A lone histidine sat amid the aromatic, aliphatic and acidic side chains of a mostly helical patch on the target, an Rsd/AlgQ family anti-sigma factor from Gammaproteobacteria. The binder was a nanobody (VHH). Every structure and every effect on binding described here was predicted by computation, not measured.

Target sequence: MSTQQVAADRRALSHRQIEKLVEDRTEMLSLYSRLASSRPLKGNPAAPAMLQTFCQLLVDYAADSHFRLYKYIDEKNERRRAVLQIAETIYPKILDSTDVILDFNDKYDCGEHCEITDSLEEDLSKLGVALANRIELEDKLINILINHPKP

Starting nanobody: EVQLVESGGGLVQPGGSLTLSCAASGFALRFHVAAWYRQAPGKKRELVAGIGVVGRAKYMDSVKGRFTISRDNAKNSVYLQMNSLRAEDTAVYYCATQGGRITVSLRQKDYDLWGQGTLVTVSS

The two are predicted to dock like this:
């Protein structure tokens, strides 16, 4: 195994992990859009199942972004001080969005027998803001990782 | 080297208290779910308490109200405060962590790093 081949393999793994994150995000956002645009949700027999699936995708996305982005950096694969400083600045803000995600999930991940309450529309709007903020932060980190390759 | 080291076990009388500590080294605990498991002689290892990445805790029913799990990310450590101890709490207590998740898992196989354990004996 040459030194160049090992370095290329590490870049390929990071790139693949970023692609997987974007795929998970896209799948989650697609279902978010369907929920946010559906009318009416209350009393709709399909809504509890759709909401359950969305809650699963939402938590899976949040966990994947933590694992793929911070495990990569935490495993000492990243020596660029500027990238580490930005990651340390971004991480607390991502935790804030994770808390909003878990609050939503605690309220609406109640299985096939979930009772859809009047607050769902407002809770989806609040979640949407948190997701937009989180995605902006994730994209800042991804952009830095792509644009500052290691020797 | 990556490891978890438990401390704080010992002999205590029923109704007494102990604080278990779990120190992580070689990695940043703040990115991981942490849990305390216990194993009594002849029994399966069971989840006692767990704490998620944002600090949300889960407890087994028999310890709710008596035990408190906490994390201190600045000290890279997790703690289990055990109050009102009973004979059935006698076990080896293990610290475990899980990457790739943000909430506590109930499945033992999802935890990828384990400590050596610390013995808690509750006896008169």
């Amino acid at each position: 195994m040459s030194t160049q081949q090992v370095a290329a393999d590490r870049r390929a793994l990071s790139h693949r992990q970023i692609e997987k994150l974007v795929e998970d995000r896209t799948e989650m956002l697609s279902l978010y859009s369907r929920l946010a645009s559906s009318r009416p949700l209350k009393g709709n027999p399909a809504a509890p199942a759709m909401l359950q699936t969305f809650c699963q995708l939402l938590v899976d996305y949040a966990a994947d972004s933590h694992f793929r982005l911070y495990k990569y950096i935490d495993e000492k694969n990243e020596r660029r001080r500027a990238v580490l400083q930005i990651a340390e600045t971004i991480y607390p803000k991502i935790l804030d969005s994770t808390d909003v995600i878990l609050d939503f999930n605690d309220k609406y991940d109640c299985g096939e027998h979930c009772e859809i309450t009047d607050s769902l529309e407002e809770d989806l709007s609040k979640l949407g803001v948190a997701l937009a903020n989180r995605i902006e932060l994730e994209d800042k980190l991804i952009n830095i990782l792509i644009n500052h390759p290691k020797p | 080297e990556v490891q978890l080291v438990e401390s704080g076990g010992g002999l205590v009388q029923p109704g007494g208290s102990l604080t278990l500590s779990c120190a992580a080294s070689g990695f940043a605990l703040r990115f991981h779910v942490a849990a305390w498991y216990r194993q009594a002689p002849g029994k399966k290892r069971e989840l006692v308490a767990g704490i998620g990445v944002v600090g949300r805790a889960k407890y087994m029913d028999s310890v709710k109200g008596r035990f408190t799990i906490s994390r201190d990310n600045a000290k890279n450590s997790v703690y289990l405060q055990m109050n009102s101890l009973r004979a059935e709490d006698t076990a080896v207590y293990y610290c475990a962590t899980q990457g790739g998740r943000i909430t506590v898992s109930l499945r033992q196989k999802d935890y990828d790093l384990w400590g050596q354990g610390t013995l808690v004996t509750v006896s008169s």

Residues were numbered sequentially along each chain, without an antibody numbering scheme.

## Candidate 1: CDR1 and CDR2

The nanobody changes A28S, F31Y and V54T gave a large predicted gain over the start. The starting design could not be placed reliably on the target, but this one could. In CDR1, S28 made a backbone hydrogen bond and a further hydrogen bond to target D74. Y31 lay against target Y70, D74 and Y91, with a backbone hydrogen bond to the histidine, H66. In CDR2, T54 rested on target T98 and D99 and hydrogen-bonded to D99.

Each change added a hydroxyl, which plausibly suited a surface rich in carboxylates, although none could be credited alone. All three were carried forward.

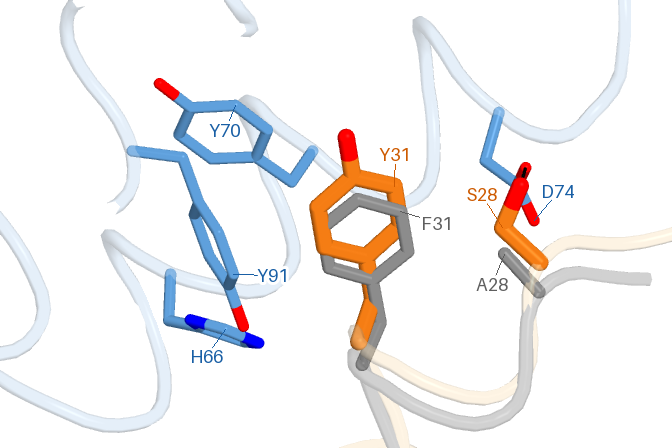
F31Y and A28S beside target H66, Y70, D74 and Y91, with old side chains in gray, new ones in orange and target residues in blue. The close-ups each come from a single predicted structure, whose polar contacts are dashed; the text counts only contacts that most of the models share.

## Candidate 2: positions 32, 98 and 101

With H32R, Q98L and R101G, the candidate came out about level with the best design so far. Binder H32 had only grazed target F67 and D74, whereas R32 formed a salt bridge with D74. In CDR3, Q98 and R101 had been marginal contacts, and their replacements did no more. Binder Y31 picked up target I73, while S28 lost a hydrogen bond to D74. One interaction with that aspartate may simply have replaced another. The changes were not kept.

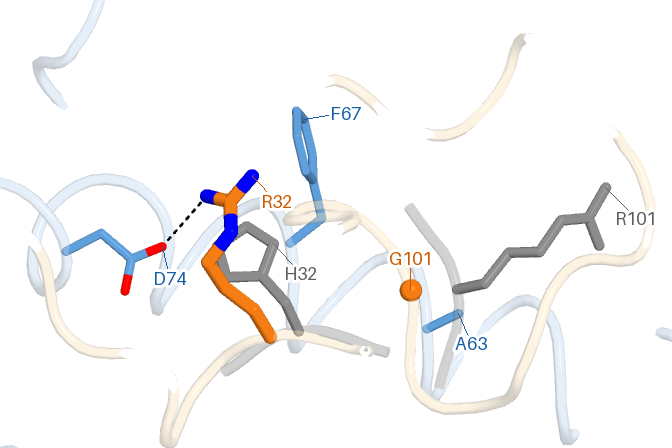
H32R and R101G with target A63, F67 and D74.

## Candidate 3: positions 27, 56 and 101

F27L, R56E and R101F brought a large predicted loss, leaving no dependable model of the complex. Binder F27 and R101 had been peripheral, but R56 in CDR2 had formed salt bridges with target D99, D103 and D106, hydrogen-bonded to the D99 backbone and lain along L102. A glutamate there would face a row of like charges, so the charge reversal was the likeliest cause.

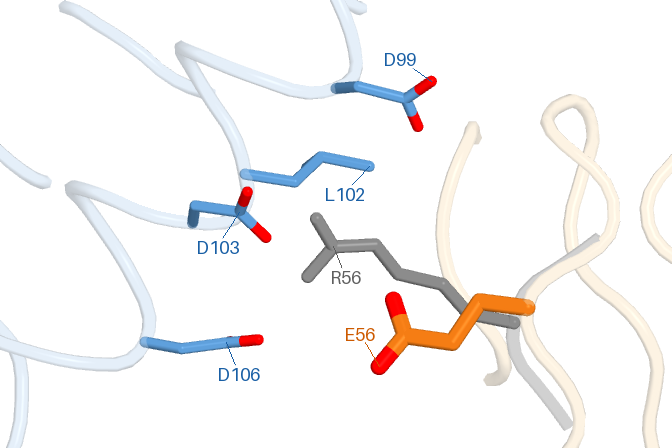
R56E with target D99, L102, D103 and D106.

## Candidate 4: a threonine and two glycines

The combination of T54A, G99D and G100A was far inferior by the score, and its placement became uncertain. Alanine at binder position 54 lacked the hydroxyl that had bonded to target D99 and offered less surface to T98. The two CDR3 glycines had only brushed target F67, but side chains there could have crowded the loop or restricted its backbone. These effects could not be separated.

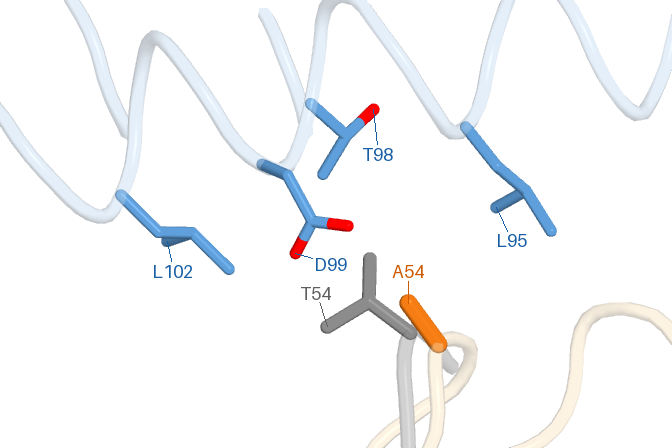
T54A, laid onto the earlier design's pose, with target L95, T98, D99 and L102.

## Candidate 5: positions 54, 56 and 112

T54I, R56L and D112E produced a heavy predicted loss, with no convincing docked arrangement. Binder T54 and R56 had both made polar contacts with target aspartates, which isoleucine and leucine could not reproduce. Hydrocarbon beside unpartnered carboxylates probably mattered more than the conservative change at binder D112, which had scarcely reached target K71.

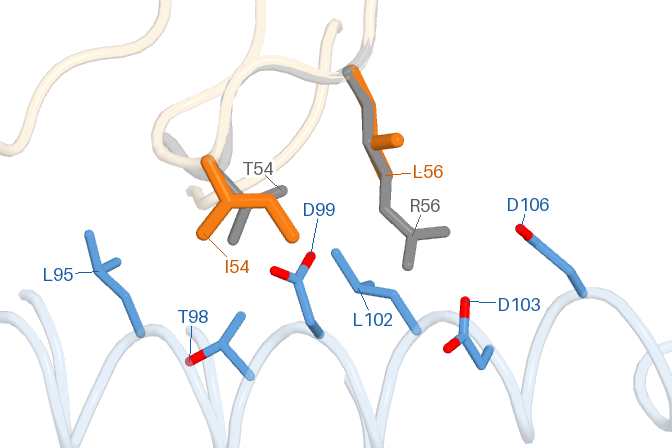
T54I and R56L, overlaid on the earlier pose, with target L95, T98, D99, L102, D103 and D106.

## Candidate 6: position 30

The single change R30G was inferior by the score to the best design so far and was set aside. In CDR1, R30 had formed a salt bridge with target E88 and a backbone hydrogen bond to Y91. Glycine kept the backbone bond but gave up the salt bridge, and binder S28 also lost a hydrogen bond to target D74. In this setting the arginine seemed to earn its place by pairing with E88.

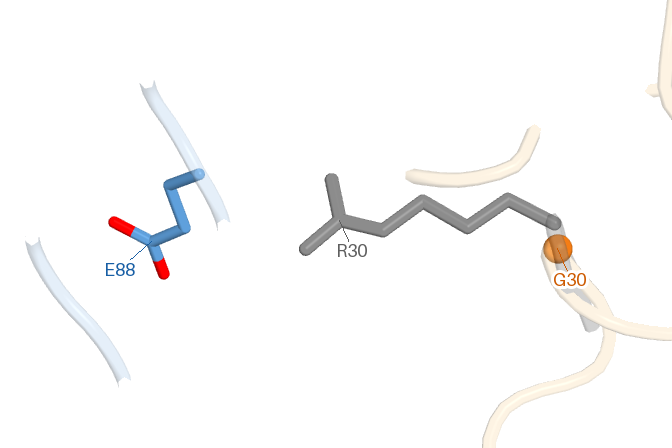
R30G with target E88.

## Candidate 7: positions 27, 30 and 54

Changing F27D, R30Y and T54L together led to a large predicted loss, and the nanobody no longer settled into a clear position. Tyrosine could not replace the salt bridge from binder R30 to target E88, nor leucine the hydrogen bond from T54 to target D99. The new D27 also put a negative charge where phenylalanine had skimmed target D74. Any of these could have contributed.

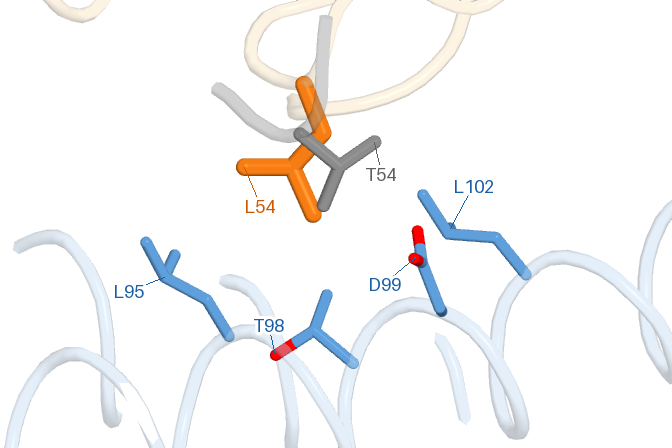
T54L with target L95, T98, D99 and L102.

## Candidate 8: three aromatic side chains

R56W, G100Y and I102Y made the candidate far inferior by the score, without a trustworthy pose. Tryptophan removed the positive charge facing target D99, D103 and D106. In CDR3, I102 had nestled against target A62, A63 and H66, while G100 had lightly met A63 and F67. Two tyrosines may have been too bulky there, though the loss of R56 might have been enough by itself.

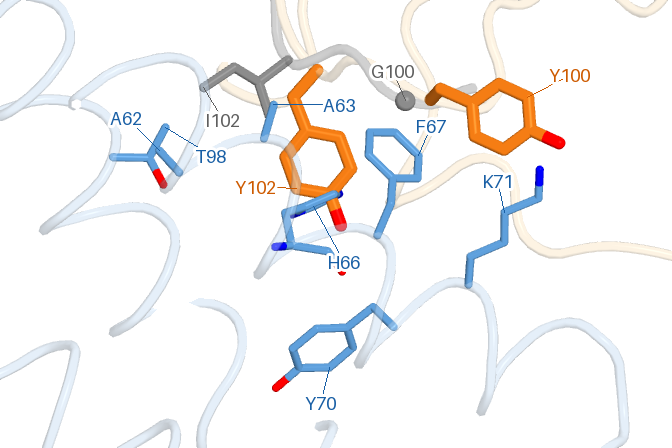
I102Y and G100Y, laid onto the earlier pose, with target residues including A62, A63, H66 and F67.

## Candidate 9: positions 27, 31 and 56

For F27Y, Y31N and R56V, the predicted loss was large, and no binding mode was well defined. Asparagine lacked the ring that binder Y31 had set against target Y70, D74 and Y91, and valine had neither the reach nor the charge of R56. Stripping well-connected side chains from both CDR1 and CDR2 probably outweighed the change at the peripheral F27.

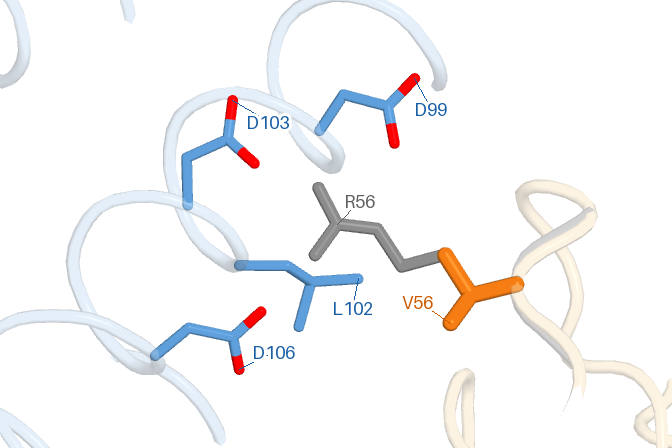
R56V, superposed on the earlier pose, with target D99, L102, D103 and D106.

## Candidate 10: position 29

L29I left the score essentially unchanged. Neither side chain at this CDR1 position held a lasting contact with the target, so exchanging one isomer for the other presumably went unnoticed at the interface. The best design so far kept its leucine.

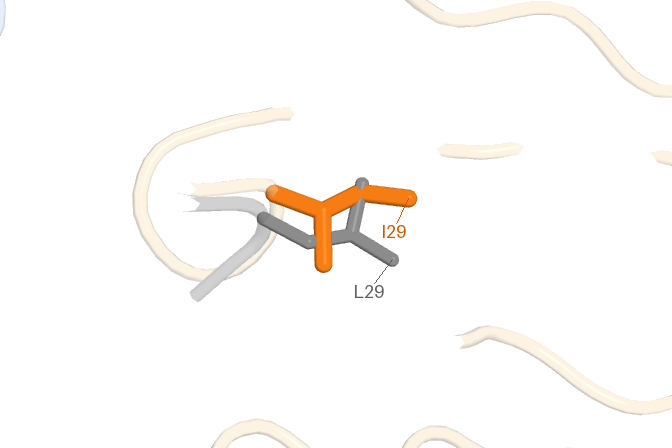
L29I, with no target residue near enough to be drawn.

## Candidate 11: positions 57, 101 and 109

A57P, R101G and K109E yielded a predicted gain and were carried forward. The contacts did not explain it: binder positions 57 and 109 had no persistent contact with the target before or after, and R101G merely removed a faint touch on target A63 and F67. Proline might have steadied CDR2 next to R56, or CDR3 might have changed shape, but both ideas were conjecture. R101G had also been part of the neutral second candidate and was never tested alone.

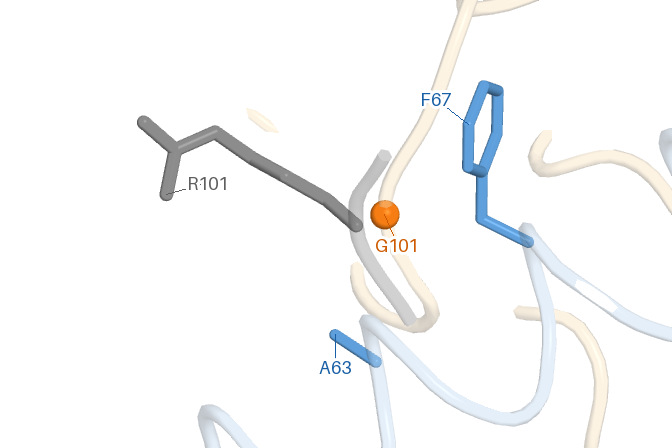
R101G with target A63 and F67.

## Candidate 12: position 30 again

R30G, now made on the updated design, was superior by the score and became part of the best design so far. In this background binder R30 had no salt bridge to target E88; it only leaned on Y91 and made the backbone hydrogen bond to it. Glycine preserved that bond. Binder H32 gained a hydrogen bond to target D74 as S28 lost one.

The contrast with the sixth candidate suggested that the arginine was dispensable once its charge partner was gone, and that glycine may have let CDR1 adjust around D74. The same change had opposite outcomes in different backgrounds.

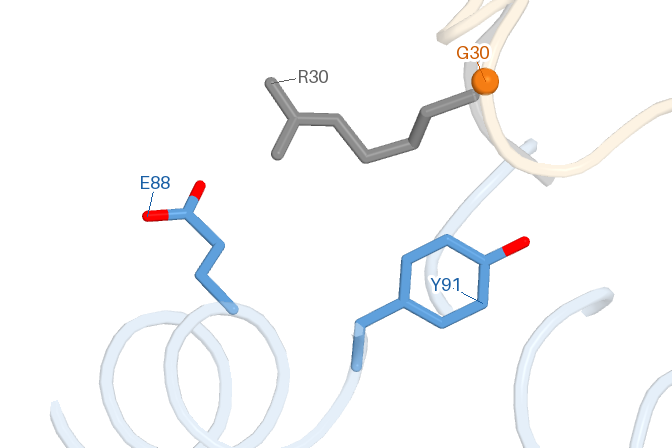
R30G with target E88 and Y91.

## Candidate 13: positions 53, 54 and 102

V53F, T54S and I102Y resulted in a steep predicted loss, and the complex could not be modelled with confidence. Binder V53 had fitted against target H66 and L95, and I102 against A62, A63 and H66, so two new rings may have crowded the histidine. Serine kept a hydroxyl at position 54 but lacked the methyl of threonine, a residue that by now touched target L95 as well as T98 and D99.

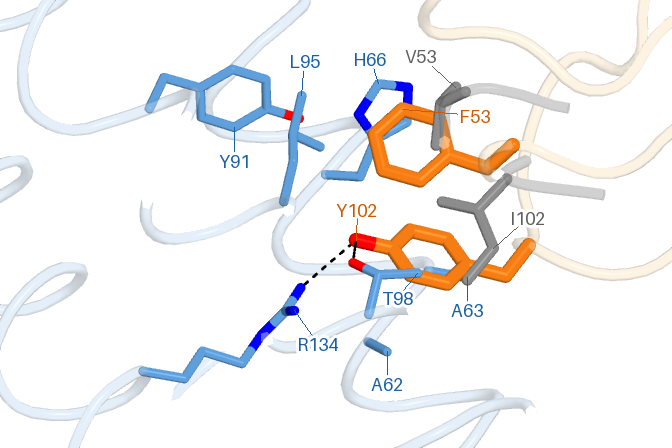
I102Y and V53F with target residues including A62, A63, H66, Y91, L95 and T98.

## Candidate 14: positions 28, 31 and 54

The candidate carrying S28T, Y31A and T54I was far inferior by the score and found no secure placement. Alanine removed the ring that had lain against target Y70, D74 and Y91, and isoleucine removed the hydroxyl serving target D99. Binder S28 had by then held target D74 only through a backbone hydrogen bond, so S28T seemed the least likely culprit.

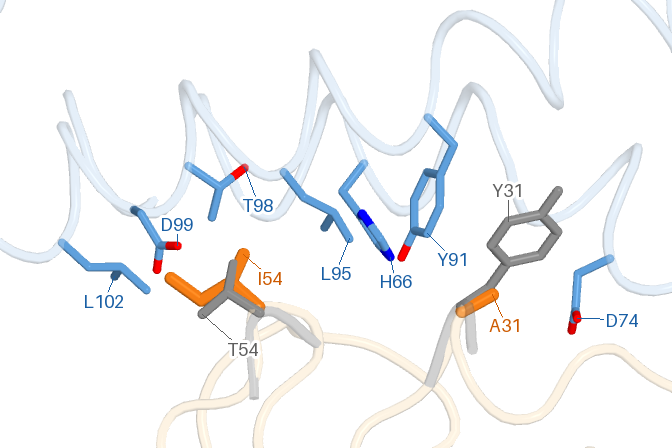
Y31A and T54I, laid onto the earlier pose, with target H66, D74, Y91, L95, T98, D99 and L102.

## Candidate 15: positions 27, 53 and 102

F27H, V53I and I102F amounted to a predicted loss, although the nanobody stayed docked. Binder H27 was as peripheral as F27. F102 retained target A62, A63 and H66 and also reached F67, T98 and L102. However, binder I53 kept only target H66, and both it and T54 lost L95. At target D74, binder S28 regained a hydrogen bond and H32 lost its own. The larger side chains may have eased CDR2 away from L95, and the wider contact of F102 did not carry the combination.

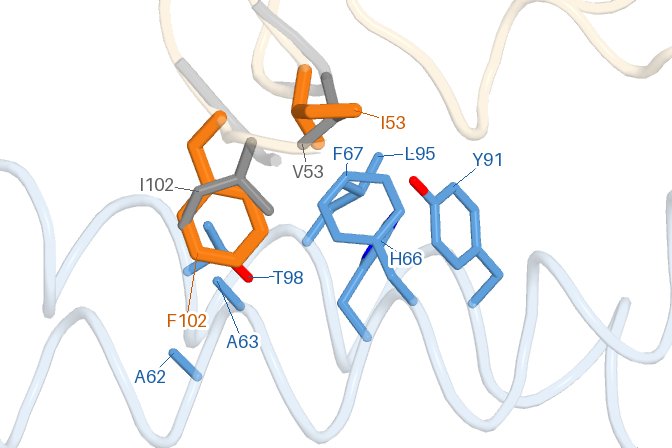
I102F and V53I with target A62, A63, H66, F67, Y91, L95 and T98.

## The resulting design

The best design overall was candidate 12, which carried A28S, R30G, F31Y, V54T, A57P, R101G and K109E. It was far superior to the start by the score, and its interface was predicted with moderate confidence.

Final nanobody: EVQLVESGGGLVQPGGSLTLSCAASGFSLGYHVAAWYRQAPGKKRELVAGIGVTGRPKYMDSVKGRFTISRDNAKNSVYLQMNSLRAEDTAVYYCATQGGGITVSLRQEDYDLWGQGTLVTVSS

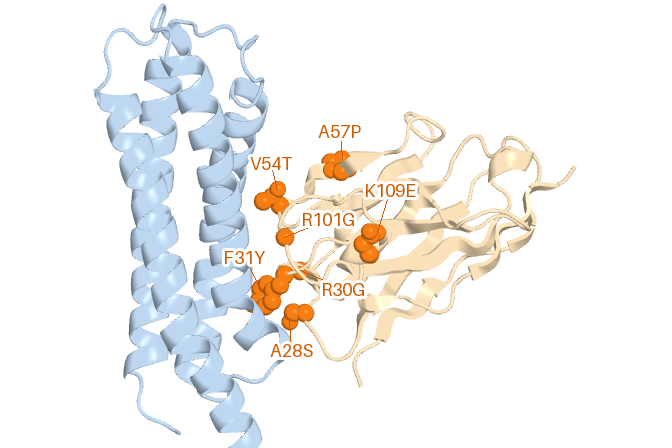
The whole final complex, with the target in pale blue, the binder in pale orange and side chains that differ from the start as orange spheres.

The predictions favored a binder that offered hydrogen-bond donors and positive charge to the target's aspartates, with compact hydrophobic groups around H66. In CDR1, that meant a tyrosine at 31 against target Y70, D74 and Y91, with S28 and H32 bonding to D74. Position 30 needed only its backbone bond to target Y91 once the E88 salt bridge was absent. In CDR2, the favored set was a valine at 53 on target H66 and L95, a threonine at 54 bonding to D99, and an arginine at 56 spanning D99, D103 and D106. In CDR3, I102 covered target A62, A63 and H66, and T103 rested on target L102.

The predictions went against every candidate that replaced binder Y31, T54 or R56, or enlarged V53 or I102. Those changes always came in combinations, so the case for each position was an inference. The things to avoid appeared to be losing the ring at 31, facing the aspartates with acidic or hydrophobic side chains at 54 or 56, and adding bulk around the target's histidine.